Mutating a minibinder against a CENP-V/GFA domain-containing protein

The target is a CENP-V/GFA domain-containing protein from Auriculariales, or possibly a single domain of it.

Target sequence: MPPAFTTEPPVFLGLGAFKHHTYTGGCHCGRVKFDCVAPPPDELVVRECTCSWCMKRGALLIYLKSECLTWTKGGWEDLTTYKWNFGQAHHAFCPACGIQVGTTFQDVVIINARCIDNFPVDIHDLKQTYFDGKNLIPLAKGDAASESK

Starting binder sequence: QSVEELREELLEMAREIQKNGPPEYQSTAMFALIDVSDMVQLGYSEEAIAETARRHLEVLRELRAKIAQ

The two are predicted to dock like this:
Amino acid sequence: MPPAFTTEPPVFLGLGAFKHHTYTGGCHCGRVKFDCVAPPPDELVVRECTCSWCMKRGALLIYLKSECLTWTKGGWEDLTTYKWNFGQAHHAFCPACGIQVGTTFQDVVIINARCIDNFPVDIHDLKQTYFDGKNLIPLAKGDAASESK
Amino acid sequence: QSVEELREELLEMAREIQKNGPPEYQSTAMFALIDVSDMVQLGYSEEAIAETARRHLEVLRELRAKIAQ
């Protein structure tokens, strides 16, 4: 049973901080498949971000430590990486079917929840928050993509 | 301090780190903003939000001090 108080609340990340549920997913064409461990559906929070890139892709985001993700077919090496801004976030998409599967940044993985198969609940019934990435993400000067509307 | 005041302090600190700090400090500031924003939206008590914001501010103040060195 987790502690009644913690500094790792809904932006949750590591295996020791939540009750486990295993989700499976992948891109559309089957090039990659993963398992990820995250909170069960009644505790899972998905996030939308308003930054210029997220507004174009429309993903629902789950932030996890990279230890929570296991590839069951293929892996990061089978995906194409897009980088913008400071280049620290590596946004991975399937070059065959175009699906953006996840993003890596240091020891964090950000999963596109829309890539999860067989959700046990309607994805629209999940708890959802919004992050004002448009105004709150620091932008690198001189990067043309950082100045995109 | 009120939650509103703490959130404003957090934002100002995050922007200062954005301007002057390395990317890893910037990500720490970003996660602090996300954490508090989520707690507000999910209806956490003002006490829980304020305590979390204060803990994040302590961390960010240490990072700012390292930037100044």

Every structure and binding outcome described here is a computational prediction, not a laboratory measurement.

1. The starting binder is the first template, the best design so far, on which mutations are made and against which they are judged. Changing Q to G at position 18 and L to H at position 42 makes predicted binding far weaker. In the template, Q18 in the binder's first helix rests against target P138, and L42 in the second helix lies against target P10 and T129. The mutant has no reliably modelled placement, so its contacts cannot be read. Glycine removes a side chain and tends to destabilize a helix, while histidine puts a polar ring where a nonpolar group sat. Either could be responsible, and neither is kept.

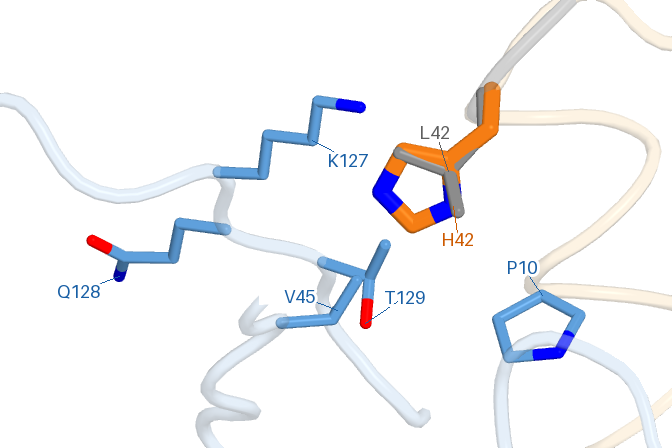
L to H at position 42, overlaid on the template's pose near target P10, V45, K127 and T129, with the old side chain in gray, the new one in orange and target residues in blue. Each close-up shows one of several predicted models, with close polar atoms joined by dashes; the text follows the consensus of the predictions, so the two can differ.

2. With R to Q at position 15 and D to E at position 38, the design is a much poorer predicted binder. Binder R15, in the first helix, donates a hydrogen bond to the backbone of target N135. Binder D38, in the second, forms a salt bridge with target R47, hydrogen bonds to T129 and touches P10. The mutant cannot be placed with confidence. Glutamate keeps the negative charge, but its extra carbon may push the carboxylate past its partners. Position 15 loses length and charge at the same time, however, so the cause remains open. The template stands.

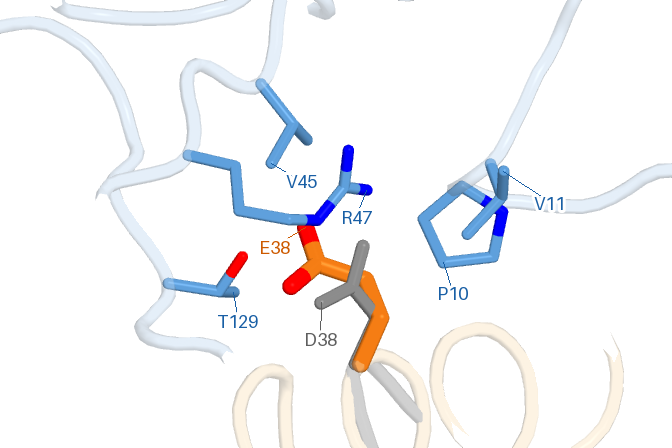
D to E at position 38, overlaid on the template's pose beside target P10, R47 and T129.

3. Mutating D to E at position 35 is predicted to be neutral. In the template, this second-helix residue touches P9 in a loop near the target's N-terminus. The longer glutamate reaches P10 as well, while the neighboring binder residue I34 loses contact with target Y63. The gain and loss may offset each other, or both may be minor. The mutation is not carried forward.

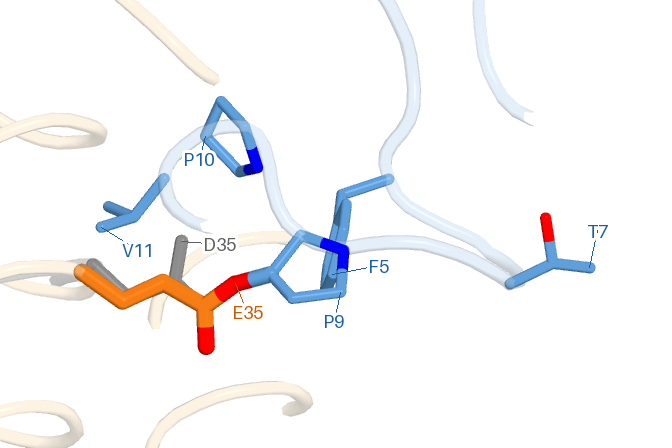
D to E at position 35, with target F5, T7, P9, P10 and V11.

4. D to N at position 35 leaves predicted binding about the same. Asparagine is close to aspartate in size and shape but has no charge. It still touches target P9, and binder I34 again parts from target Y63. The negative charge therefore seems dispensable here, which makes sense beside a proline that offers no charged partner. The template keeps D35.

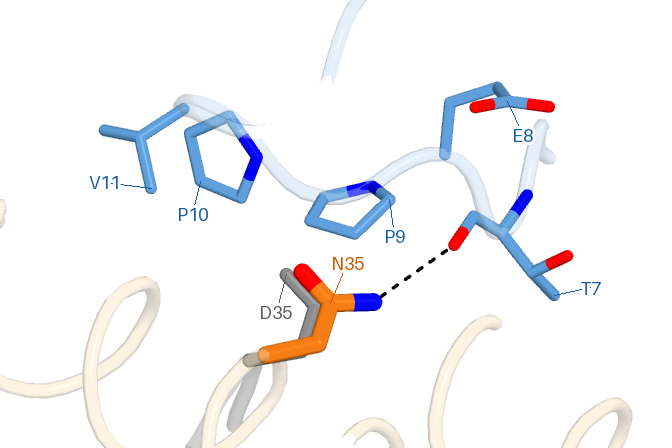
D to N at position 35, beside the target segment from T7 to V11.

5. The pair Q to K at position 18 and D to W at position 38 is computed to be highly unfavorable. No trustworthy pose emerges to show what replaces the template's contacts. Lysine brings a positive charge next to target P138. Tryptophan cannot form the salt bridge that D38 makes with target R47, and it needs far more room beside T129. Losing that polar arrangement is a plausible explanation, but both positions have changed only alongside another mutation, so neither can be singled out. Both mutations are dropped.

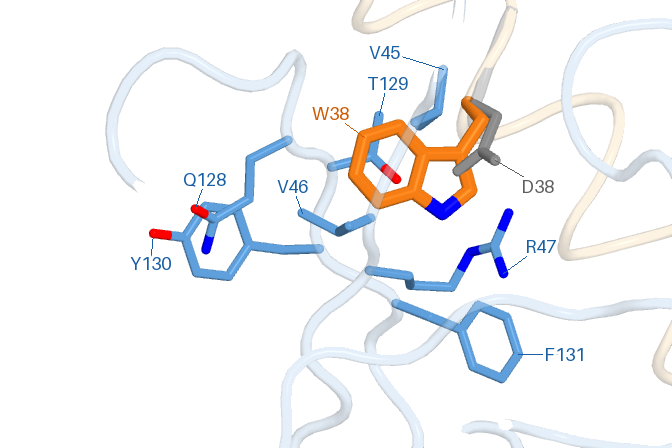
D to W at position 38, overlaid on the template's pose among target V45, R47, T129, Y130 and F131.

6. R to K at position 15 is predicted to be harmless. Lysine preserves the positive charge, but it loses arginine's hydrogen bond to the backbone of target N135 and makes no consistent contact of its own. That bond apparently contributes little. This shifts some suspicion in design 2 toward position 38, although the uncharged glutamine used there is a different test from lysine. R15 stays.

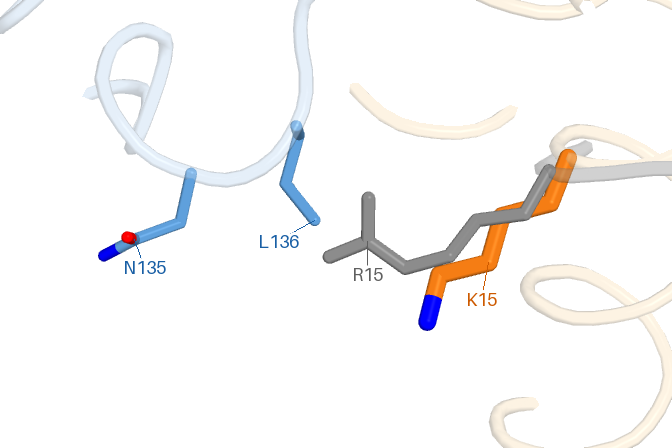
R to K at position 15, near target N135 and L136.

7. Replacing F with M at position 31 has little effect on predicted binding. From the second helix, the phenylalanine ring lies against target Y63 and V108. Methionine holds on to Y63 but no longer reaches V108. A flexible hydrophobic side chain seems able to cover enough of this patch, so an aromatic ring may not be essential. With nothing gained, the template retains F31.

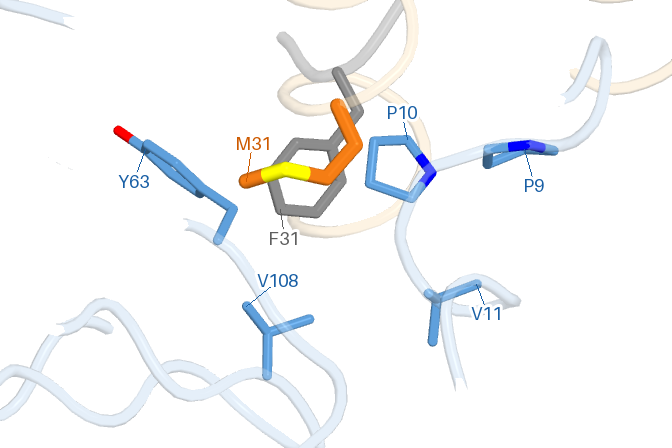
F to M at position 31, with target Y63, V108 and P9 to V11.

8. Together, L to E at position 11 and E to D at position 46 are predicted to be beneficial. Position 11, in the first helix, touches target L136 both before and after. Position 46, in the third helix, has no lasting contact with the target as either residue. These contacts do not explain the gain. Glutamate may be able to lean its carbon atoms on L136 while leaving its charge in water, but this design alone cannot divide the credit between the mutations. It becomes the new template, carrying E11 and D46.

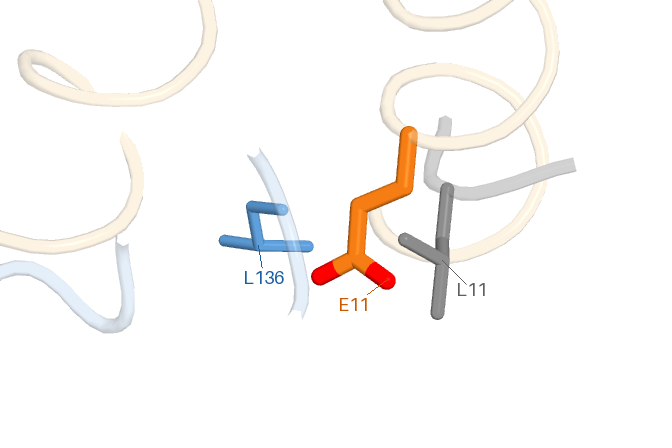
L to E at position 11, next to target L136.

9. E to R at position 24 is computed to be neither favorable nor unfavorable. This residue, near the start of the second helix, only grazes target Q106, and arginine does the same. Tolerance of a full charge reversal suggests that the side chain is mostly exposed to water and has no important electrostatic partner. The template is unchanged.

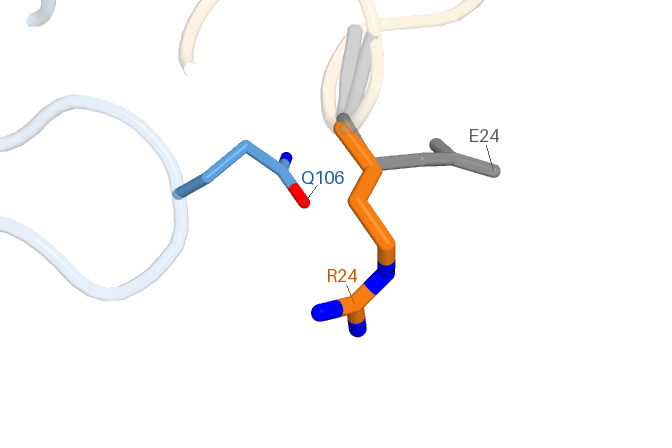
E to R at position 24, near target Q106.

10. With D to W at position 35, predicted binding is weaker. Aspartate touches target P9, whereas tryptophan gives up P9 and sits against P10. Aromatic rings often stack well on proline, but no benefit appears here. Glutamate reached P10 without penalty in design 3, and asparagine removed the charge without penalty in design 4. The likelier problem is therefore the bulk or hydrophobicity of the large ring beside this loop. D35 is retained.

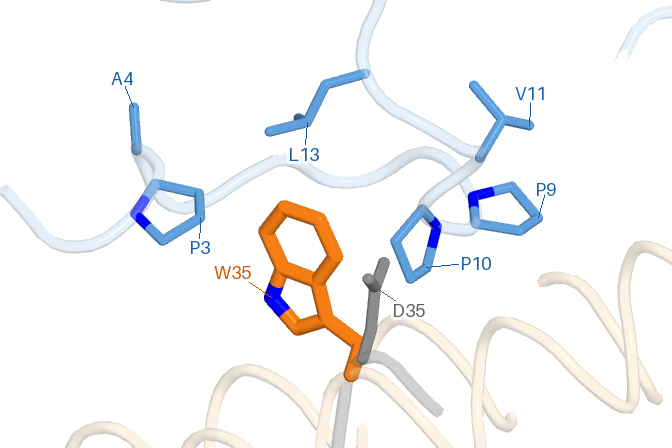
D to W at position 35, with target P3, A4, P9, P10, V11 and L13.

11. The mutation K to L at position 19 gives a far better predicted binder. In the current template, this first-helix lysine lies against target P138, and leucine keeps that partner. Proline presents a nonpolar ring, so a branched hydrocarbon plausibly fits it better than a flexible chain whose charged tip needs water. Elsewhere, Y44 in a binder loop picks up a contact with target P2, which may also contribute. L19 joins E11 and D46 in the new template.

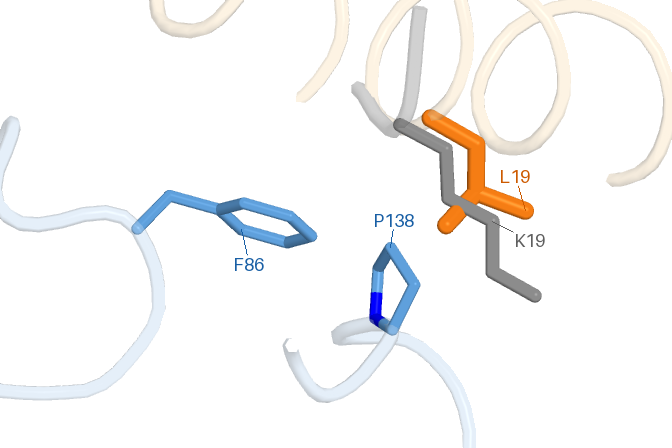
K to L at position 19, with target F86 and P138.

12. S to V at position 27 is predicted to be neutral. In the second helix, serine touches target F105 and hydrogen bonds to Q106. Valine has no hydroxyl for that bond, but it nestles against F105, Q106 and V108. Contacts also appear between binder P23 and target Q106, binder D38 and target R47, and binder L42 and target K127. The added packing may simply compensate for the lost hydrogen bond, a reminder that more contact need not mean a better prediction. S27 remains.

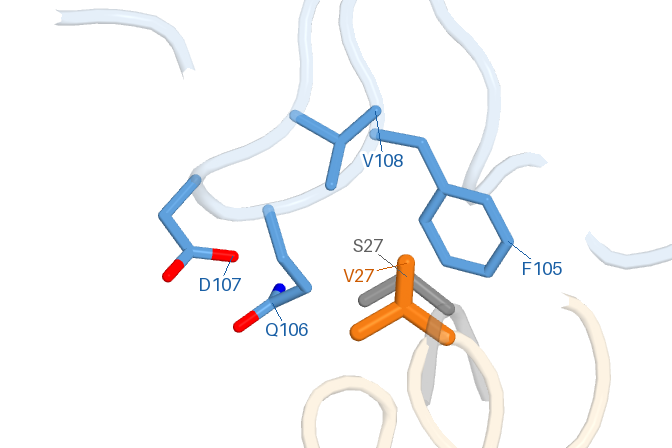
S to V at position 27, beside target F105, Q106, D107 and V108.

13. Changing Q to N at position 41 is predicted to be severely deleterious. Late in the second helix, glutamine lies along target T129 and Y130 and hydrogen bonds to the Y130 backbone. Asparagine, one carbon shorter, keeps that bond and the contact with Y130, and it forms its own hydrogen bond to T129. The losses show up in its neighbors: binder D38 loses both its hydrogen bond and its packing with T129, and binder L42 also leaves T129. The shorter amide may compete with D38 or alter how the helix sits on this target strand. Even a conservative mutation can disturb a network of contacts, and the template keeps Q41.

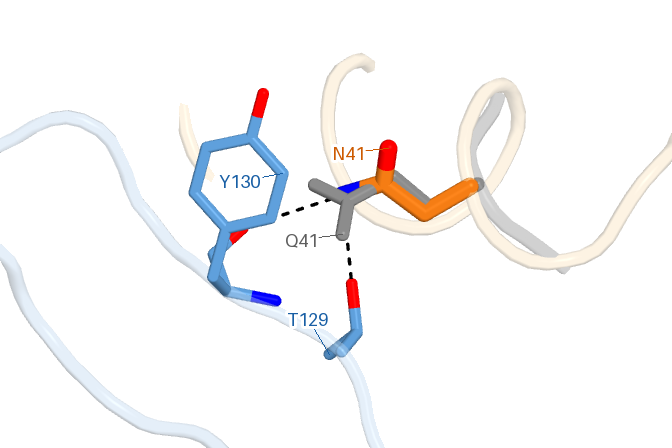
Q to N at position 41, against target T129 and Y130.

14. A to T at position 53 makes no appreciable difference to predicted binding. The position is in the third helix, and neither residue keeps up any contact with the target. Threonine is less comfortable in a helix than alanine, but any such cost does not show in this comparison. The mutation is not adopted.

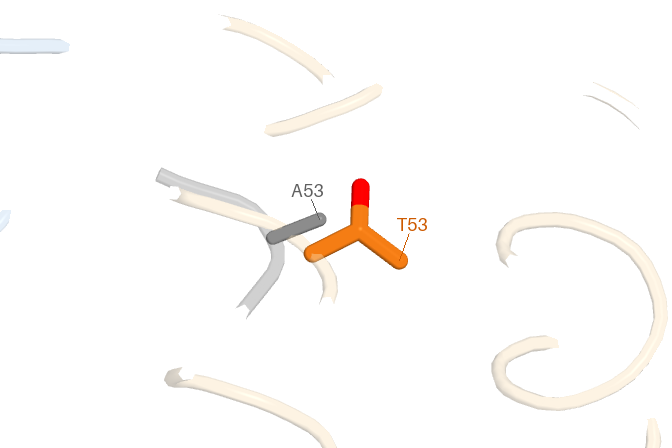
A to T at position 53, with no target residue close enough to be drawn.

15. E to L at position 11, which restores the starting residue, is predicted to be harmful. Both side chains touch target L136, but with leucine the binder shifts on the target. Binder R15 regains its hydrogen bond to the N135 backbone, while binder D35 loses target P9. Because D46 stays in place, this design isolates position 11 and supports glutamate as a contributor to the gain in design 8. Pairing leucine with leucine looks attractive, yet glutamate may favor a better placement of the binder as a whole. E11 is kept.

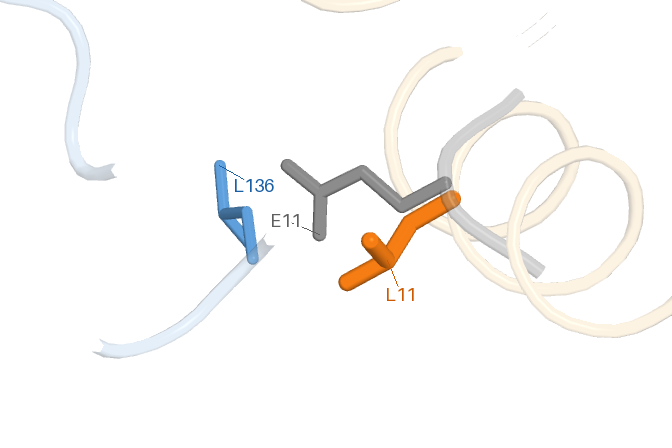
E to L at position 11, next to target L136.

16. Q to M at position 18 is predicted to be helpful. Methionine rests against target P138, just as glutamine does, so the difference probably lies in the chemistry of that contact. It offers similar reach with a nonpolar thioether in place of a polar amide, which should suit the proline ring and echoes the result at position 19. M18 is carried forward.

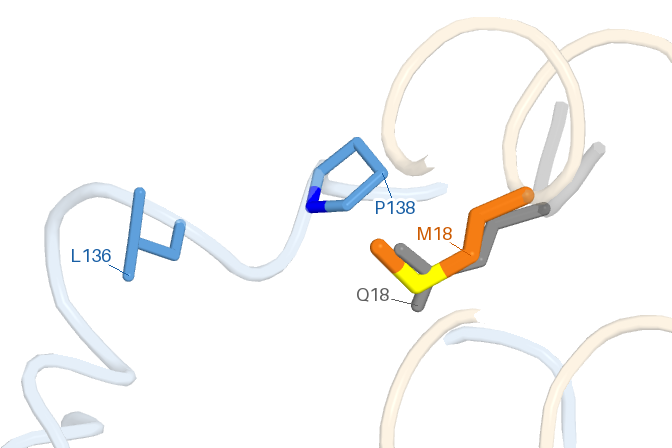
Q to M at position 18, with target L136 and P138.

Design 16 is the best overall. It differs from the start by E11, M18, L19 and D46, and it is a far better predicted binder, with a confidently modelled interface.

Final binder sequence: QSVEELREELEEMAREIMLNGPPEYQSTAMFALIDVSDMVQLGYSDEAIAETARRHLEVLRELRAKIAQ

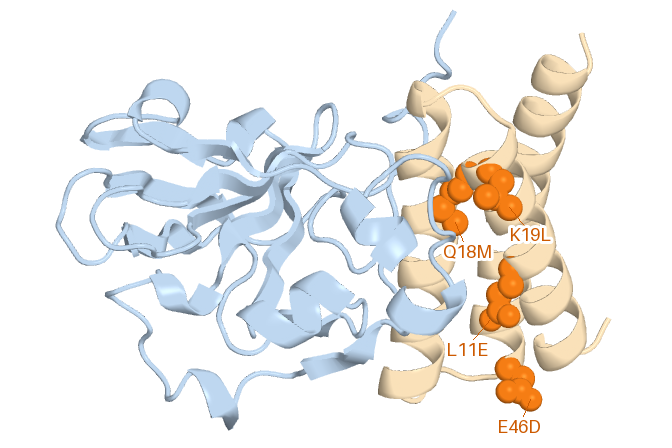
The final complex, with the target in pale blue, the binder in pale orange and the side chains that differ from the start as orange spheres.

On the binder's first helix, the predictions favor nonpolar side chains facing target P138: leucine at position 19, which gives the largest gain, and methionine at 18. Binder R15 also touches that proline in the final model, though lysine was tolerated there earlier. The preference for hydrophobic residues does not extend to position 11, where glutamate is favored over leucine beside target L136.

The second helix carries most of the interface. Binder M30, F31, L33 and I34 form a hydrophobic face against target Y63, F105, V108, F131 and I137. Of these binder positions, only 31 is tested, and it accepts methionine. Binder P23 and Q26 meet the target near Q88, and position 27 takes either serine or valine beside target F105 and Q106. Further along, the predictions favor preserving the arrangement around target R47, T129 and Y130, with glutamine at 41 and, less certainly, aspartate at 38 and leucine at 42. The third helix adds an untested salt bridge from binder R55 to target E8.

The substitutions tried at positions 24 and 53 make little difference, and position 35 accepts D, E or N. The predictions argue against tryptophan at 35, a return to leucine at 11 and, most strongly among single mutations, shortening Q41 to asparagine. They also counsel caution in replacing D38 or L42, or in putting glycine or lysine at 18 or glutamine at 15, although those changes are seen only in pairs.